# A nanobody against a secretion system sorting domain

Our starting design was a 117-residue nanobody, modelled against a secretion system C-terminal sorting domain-containing protein from the FCB group of bacteria, possibly just one domain of it. Every structure and binding effect described here was computed rather than measured.

The target: MCGGENTNATNDYLDGNSSDLFTLKNNYPNPFNPTTTISFSLTAKDAKDAKITIYNLKGQKIKTFSNLQINKSPNQQIIWNGTDENNQPVSSGIYFYKLEAGNKSSQTRKMLLLK

The starting nanobody: QVQLQESGGGLVQAGGSLRLSCKASGIILSRLTNTWYRQAPGKERELVALISPAGIIFTVDSVKGRFTISRDNVQNTVYLEMNNLKPEDTAVYYCNALDMRRRVEYWGQGTQVTVSS

In silico complex, binder last:
Amino acid sequence: MCGGENTNATNDYLDGNSSDLFTLKNNYPNPFNPTTTISFSLTAKDAKDAKITIYNLKGQKIKTFSNLQINKSPNQQIIWNGTDENNQPVSSGIYFYKLEAGNKSSQTRKMLLLK
Amino acid sequence: QVQLQESGGGLVQAGGSLRLSCKASGIILSRLTNTWYRQAPGKERELVALISPAGIIFTVDSVKGRFTISRDNVQNTVYLEMNNLKPEDTAVYYCNALDMRRRVEYWGQGTQVTVSS
Repeated sequence: MCGGENTNATNDYLDGNSSDLFTLKNNYPNPFNPTTTISFSLTAKDAKDAKITIYNLKGQKIKTFSNLQINKSPNQQIIWNGTDENNQPVSSGIYFYKLEAGNKSSQTRKMLLLK
Repeated sequence: QVQLQESGGGLVQAGGSLRLSCKASGIILSRLTNTWYRQAPGKERELVALISPAGIIFTVDSVKGRFTISRDNVQNTVYLEMNNLKPEDTAVYYCNALDMRRRVEYWGQGTQVTVSS
């Protein structure tokens, strides 16, 4: 029996069964206040230039996560605490995030910060 | 009951144009965040464009300058004007409405867009 099983595990099982190692997943929790986890997968090749950028509704960059640490684990994560580059809290609202590495780009995903 | 009904999809040659419509009933779109998503075969659904209640528009880089989201509040309809279409735009396009206060999303059934080379 796997420890830590919870009632939301079914959402993980509905993810596409993709072998693509350049992926960006939905944040969890969503909505969040003020902290959410963004999961992704990268190869070591892609990781050198990889970044995750958070944008506000107007398309302005709020925060960039660079130097993403690539362990051998497929479950790489960053944690966003709802702050901008100056560590100042941002307002409630819709935010977007995207993973980029070299000439590769993930889809842009939407997340909802509700304080 | 809430319904979102997409229309306007079809087959078009590369370089062509389509206008998608999403008519809502049971909700007032101008009070909600309205989003177009698309899903190509074998790929995850992805965000394309969004319009907020205040009329602020966000469009993803891959379609910026080619696609325009708009809303007609009298008709309770959101549009996606798609110009200079490319084969990579081939997908099922979904209309979405988000009620941020109630934390509820509504989805349409989708409309197929196929762009031939």

Numbering runs sequentially along each chain, not by an antibody scheme.

The nanobody sat against the target's strands and neighbouring loops, using both CDRs and framework. Its Thr33, Leu47, Leu50 and Phe58 covered a hydrophobic patch formed by target Ile94 and Phe96, while Ile56 and Met100 reached target Leu57 and Leu112, respectively. Three binder acids, Glu44, Asp61 and Glu105, paired with target Arg109, Lys98 and Lys110, in that order.

Each trial mutated the parent sequence, meaning the best design so far, and mutations were carried forward only when they improved on it.

## Trial 1: L98G

L98G ranked far worse than the starting design. The binder's Leu98, in CDR3, had only grazed target Ile94, Lys110 and Leu112, yet with glycine there the nanobody had no reliable placement. Glycine removes the side chain and loosens the backbone, but such faint contacts did not explain so large a loss in this sequence.

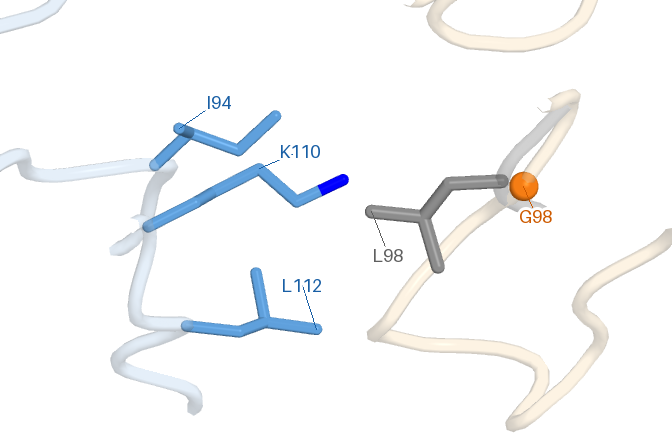
L98G is overlaid on the parent's pose near Ile94, Lys110 and Leu112, with the old side chain gray, the new residue orange and the target blue. The close-ups each come from a single predicted structure, whose polar contacts are dashed; only those that persist from model to model count as bonds in the text.

## Trial 2: S52H/E105I

S52H/E105I underperformed badly in silico. The binder's Ser52, in CDR2, had brushed target Leu57, and Glu105, in CDR3, had formed a salt bridge with target Lys110. The variant gave no trustworthy complex. Histidine might have crowded the interface, and isoleucine cannot pair with a lysine's charge, but the two effects could not be separated.

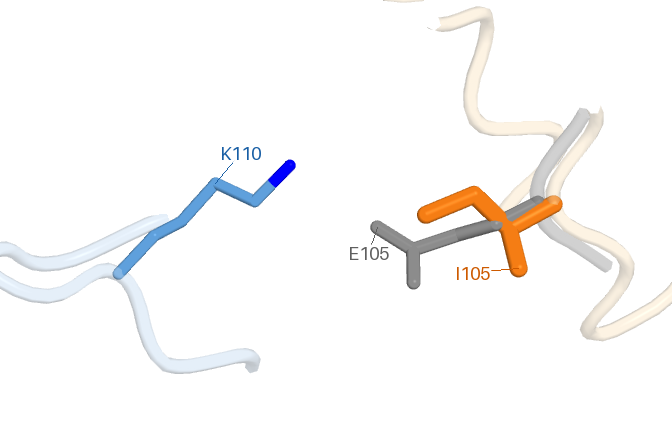
E105I is superimposed on the parent's pose beside target Lys110.

## Trial 3: A54R/I56E

With A54R/I56E, predicted affinity increased, and this became the parent sequence. Both positions lie in CDR2. Neither Ala54 nor Arg54 made lasting contact with the target. Ile56 had rested against target Leu57 and Lys58, whereas Glu56 kept only Leu57. An acid might suit the neighbourhood of that lysine, but no salt bridge appeared, and neither mutation could be credited alone.

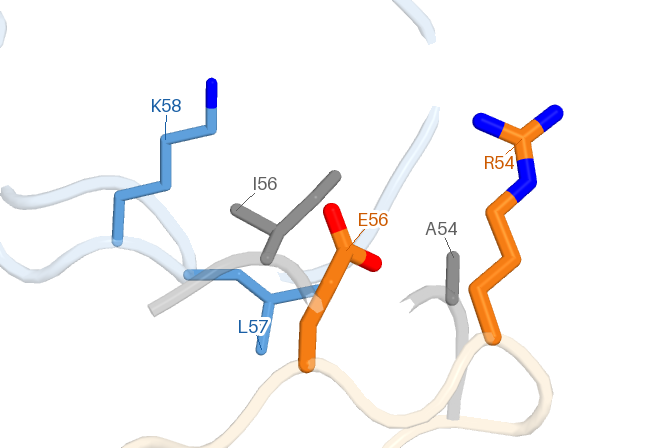
I56E and A54R are shown with target Leu57 and Lys58.

## Trial 4: T33V

T33V was superior by the score and was carried forward. This CDR1 position lay against target Ile94 both before and after. Valine has nearly threonine's shape, with a methyl group in place of the hydroxyl, so the gain probably came from presenting a fully nonpolar surface to the isoleucine without adding bulk.

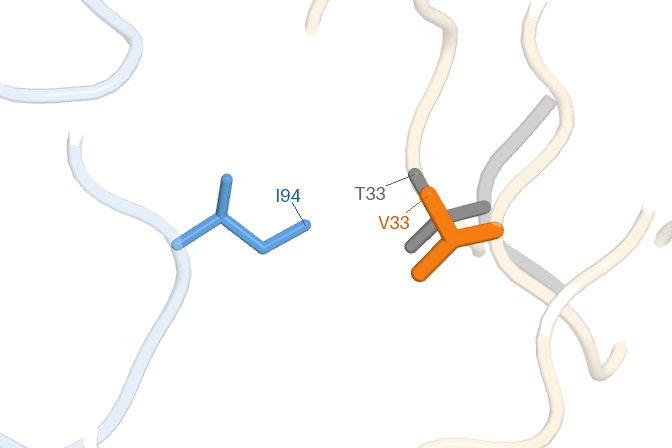
T33V is shown beside target Ile94.

## Trial 5: E105Y

Predicted affinity decreased sharply with E105Y. In this parent, the binder's Glu105 made only glancing contact with target Lys110, but tyrosine left the complex unresolved. As in trial 2, an uncharged residue had replaced the acid, suggesting that negative charge near the lysine helped even without a steady salt bridge.

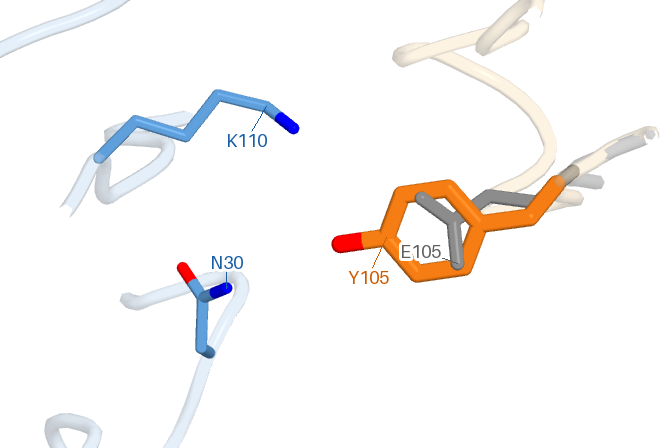
E105Y is placed on the parent's pose near target Asn30 and Lys110.

## Trial 6: E56F/M100Y

E56F/M100Y was markedly inferior by the score. The binder's Glu56 had touched target Leu57, while Met100, in CDR3, lay across target Ile94 and Leu112. With both aromatic, no dependable pose emerged. A rigid ring may fit poorly where flexible methionine could adapt, though the change at 56 could equally have been responsible.

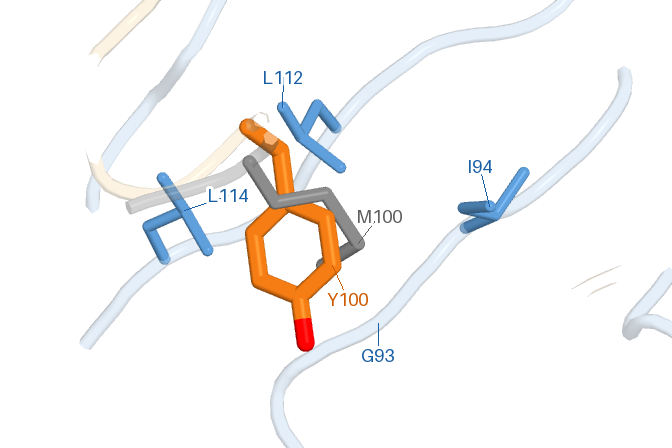
M100Y is overlaid on the parent's pose among target Gly93, Ile94, Leu112 and Leu114.

## Trial 7: E56V

E56V ranked much worse. The binder's Val56 still met target Leu57, and Met100 even gained a contact with target Gly93, so the contacts offered no explanation. Since this mutation stood alone, we can infer that glutamate offered something valine lacked, perhaps its charge or its compatibility with solvent.

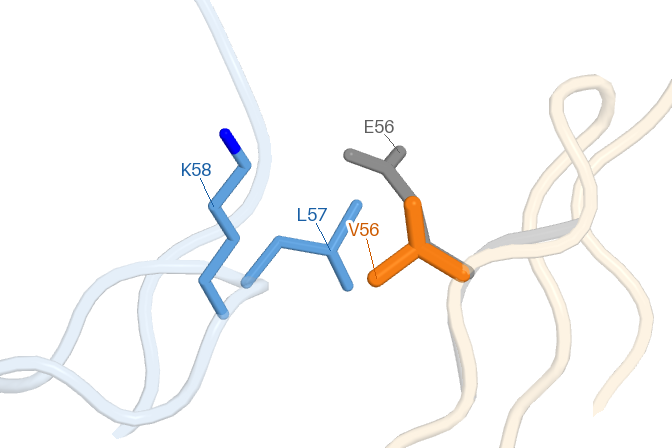
E56V is shown near target Leu57 and Lys58, with the old binder superimposed on the new pose.

## Trial 8: V33W/R103Y

The pair V33W/R103Y underperformed in silico by a wide margin. The binder's Val33 had sat against target Ile94, and Arg103, in CDR3, against target Pro31. The variant could not be placed with confidence. Tryptophan may have overfilled a site suited to valine, but the arginine's reach and charge were lost at the same time.

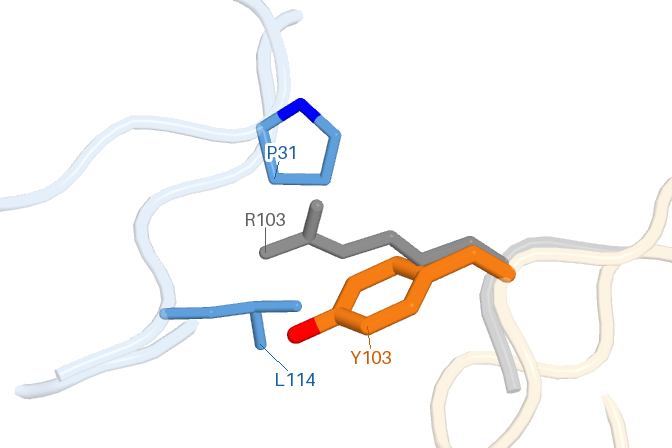
R103Y is laid over the parent's pose near target Pro31 and Leu114.

## Trial 9: T35W/F58S

T35W/F58S brought a steep decrease in predicted affinity. The binder's Thr35, in CDR1, had just reached target Lys110, and Phe58, in CDR2, had covered target Phe96 and Thr108. No credible pose remained. Adding a large ring beside the lysine and stripping one from the hydrophobic patch were both plausible causes.

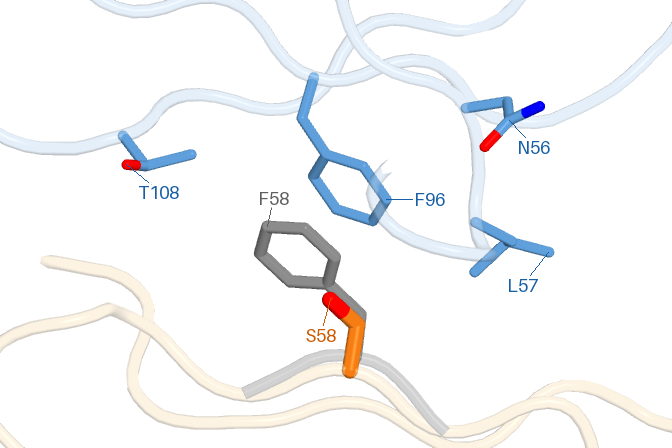
F58S is superimposed on the parent's pose with target Asn56, Leu57, Phe96 and Thr108.

## Trial 10: L50G/E56Y

By the score, L50G/E56Y was far inferior. These CDR2 residues, Leu50 and Glu56, had contacted target Phe96 and Leu57, respectively, and the variant's placement was uncertain. Glycine presumably left a gap over the phenylalanine, while tyrosine removed the acid at 56, so either could have mattered.

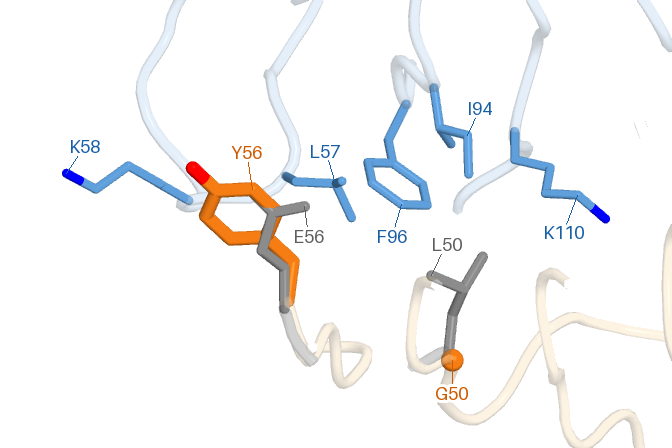
L50G and E56Y are overlaid on the parent's pose near target Leu57, Lys58, Ile94, Phe96 and Lys110.

## Trial 11: V33F/L50W

V33F/L50W ranked well below the parent sequence. The binder's Val33 and Leu50 had covered target Ile94 and Phe96, and enlarging both left no convincing complex. The new residues were still hydrophobic, which suggests a problem of shape: the patch may have lacked room for two more rings.

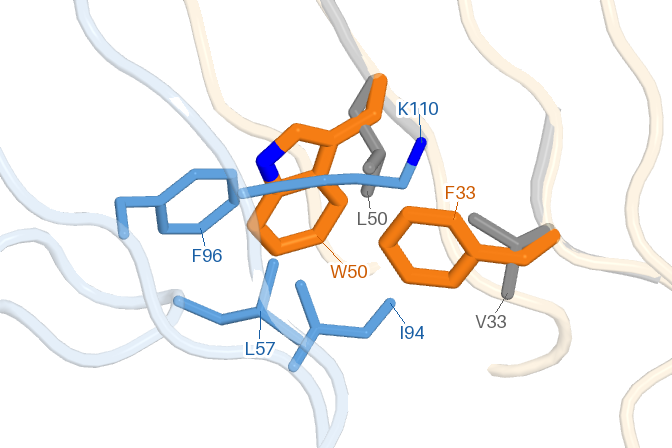
L50W and V33F are placed on the parent's pose with target Leu57, Ile94, Phe96 and Lys110.

## Trial 12: F58Y

F58Y underperformed heavily in silico. The binder's Tyr58 met target Phe96 and Thr108 just as phenylalanine had, so the contacts did not reveal the cause. The only chemical difference was a hydroxyl, which may have been cramped or shielded from water without a hydrogen-bond partner.

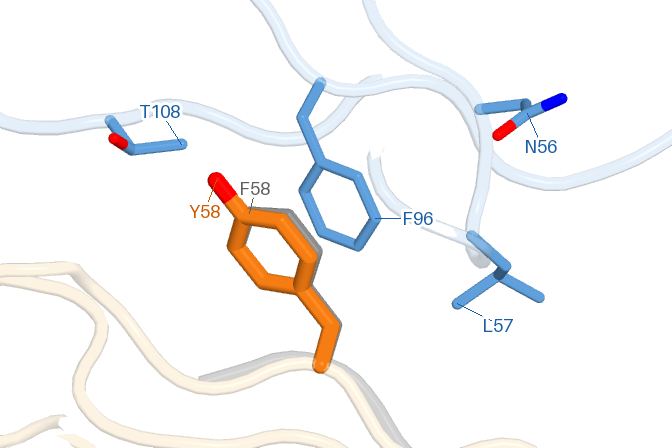
F58Y is shown among target Asn56, Leu57, Phe96 and Thr108.

## Trial 13: L98G

This time L98G increased predicted affinity greatly, and it joined the parent sequence. The binder's Leu98 had skimmed target Lys110 and Leu112, and Gly98 made no persistent contact. The gains were elsewhere: binder Phe58 now also reached target Leu57 and Gly59, and framework Val60 met target Thr108.

Removing the leucine may have let the nanobody settle more closely. The same mutation had ranked far worse in trial 1, before T33V/A54R/I56E, so its effect evidently depended on the surrounding sequence.

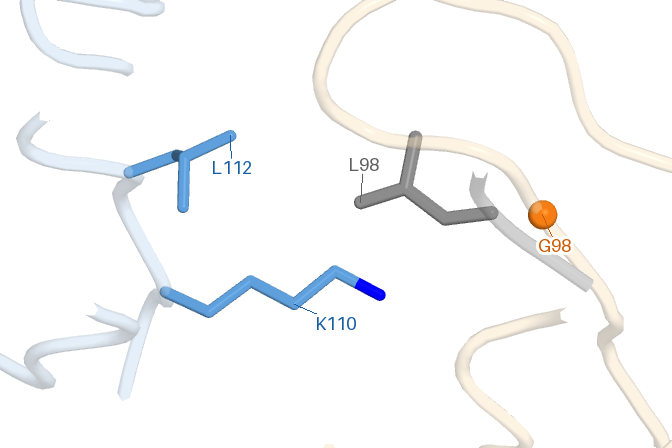
L98G is shown near target Lys110 and Leu112.

## Trial 14: T35D

T35D ranked about level with the parent sequence and was not kept. The binder's Thr35 by now formed a hydrogen bond with target Lys110, and aspartate turned this into a salt bridge. However, framework Tyr37 lost its hydrogen bond to that lysine, and Leu47 lost its contact with it. The new charge pair seems to have been offset by these losses.

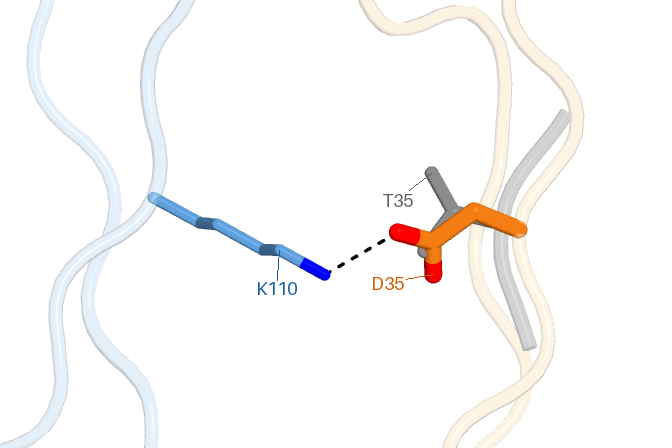
T35D is shown beside target Lys110.

## Trial 15: L50S

For L50S, predicted affinity decreased drastically. The binder's Leu50 had lain against target Phe96, and serine gave no well-defined pose. A small polar side chain probably could not cover that ring. Alongside the paired glycine and tryptophan variants, this pointed to a medium-sized hydrophobic residue here.

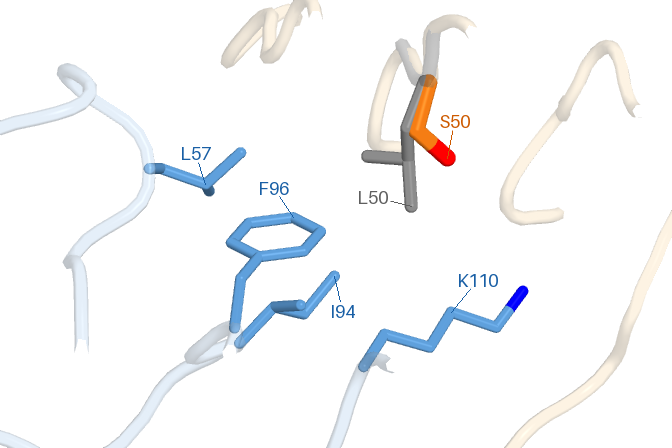
L50S is overlaid on the parent's pose near target Leu57, Ile94, Phe96 and Lys110.

## Trial 16: R101T/R103N

R101T/R103N proved greatly inferior by the score. In CDR3, Arg101 had leaned on target Leu114, while Arg103 contacted target Pro31 and hydrogen-bonded to the backbone of target Asn30. Thr101 merely brushed target Pro31, Leu112 and Leu114, and Asn103 made no stable contact. Framework Arg45 gained a backbone hydrogen bond to target Gln107, apparently too little to compensate. The shorter side chains probably lacked the reach, though their separate contributions were unknown.

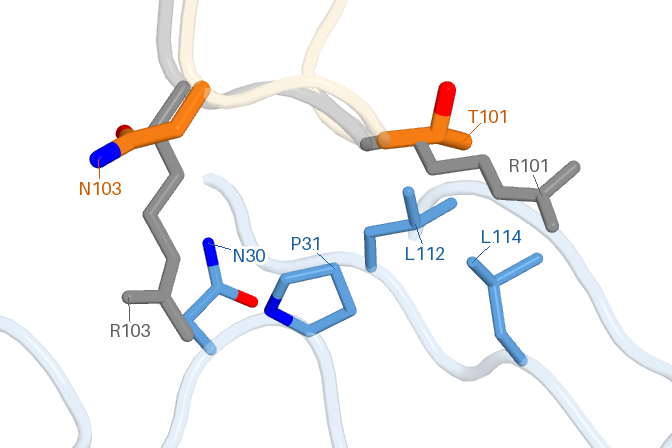
R101T and R103N are shown with target Asn30, Pro31, Leu112 and Leu114.

## Trial 17: T35R

T35R ranked far worse. Where the binder's Thr35 had hydrogen-bonded to target Lys110, arginine left no reliable complex. It likely brought both crowding and charge repulsion to a site that had accepted small threonine and aspartate.

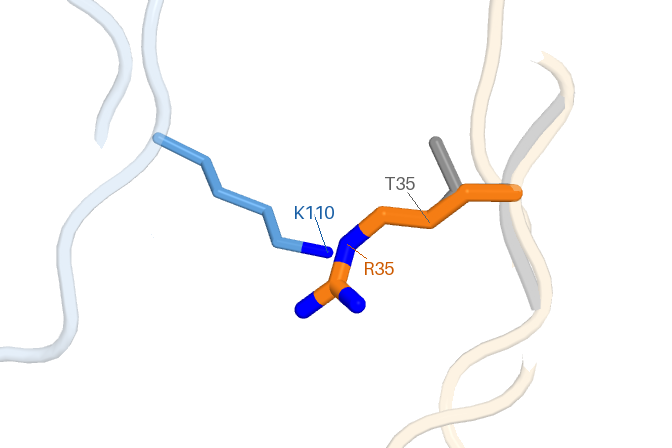
T35R is superimposed on the parent's pose beside target Lys110.

## What this target wants from a binder

The best design came from trial 13 and carried T33V/A54R/I56E/L98G. It ranked far better than the start, with a confidently predicted interface.

Its sequence: QVQLQESGGGLVQAGGSLRLSCKASGIILSRLVNTWYRQAPGKERELVALISPRGEIFTVDSVKGRFTISRDNVQNTVYLEMNNLKPEDTAVYYCNAGDMRRRVEYWGQGTQVTVSS

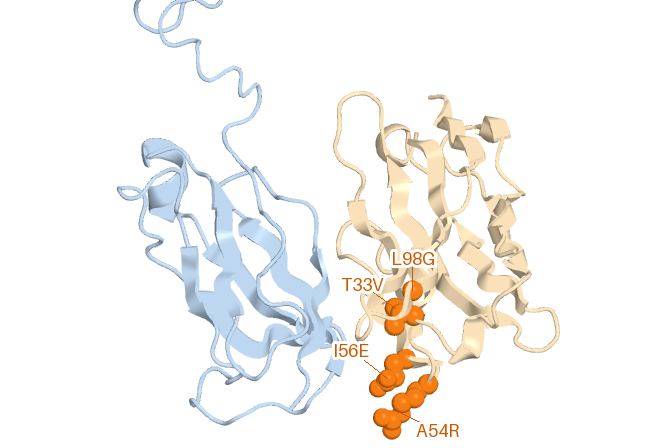
The whole final complex shows the target in pale blue, the binder in pale orange and side chains that differ from the start as orange spheres.

The predictions favored closely fitted nonpolar side chains over the target's hydrophobic patch: binder Val33 on Ile94, Leu47 and Leu50 on Phe96, Phe58 spanning Leu57, Phe96 and Thr108, and Met100 across Ile94 and Leu112. They disfavored serine at 50 and even an added hydroxyl at 58. Every variant introducing an aromatic residue ranked far worse, although most carried a second mutation.

Around target Lys110, they favored a small polar or acidic residue at binder position 35, rather than arginine, and keeping Glu105. Binder Tyr37 supplied another hydrogen bond to that lysine, and Glu44 and Asp61 paired with target Arg109 and Lys98, though these framework positions were never varied.

Elsewhere on the binder, the predictions favored glutamate over valine at 56, and keeping the long arginine pair at 101 and 103 to reach the target's loops. They favored glycine at 98 only once the CDR1 and CDR2 mutations were in place.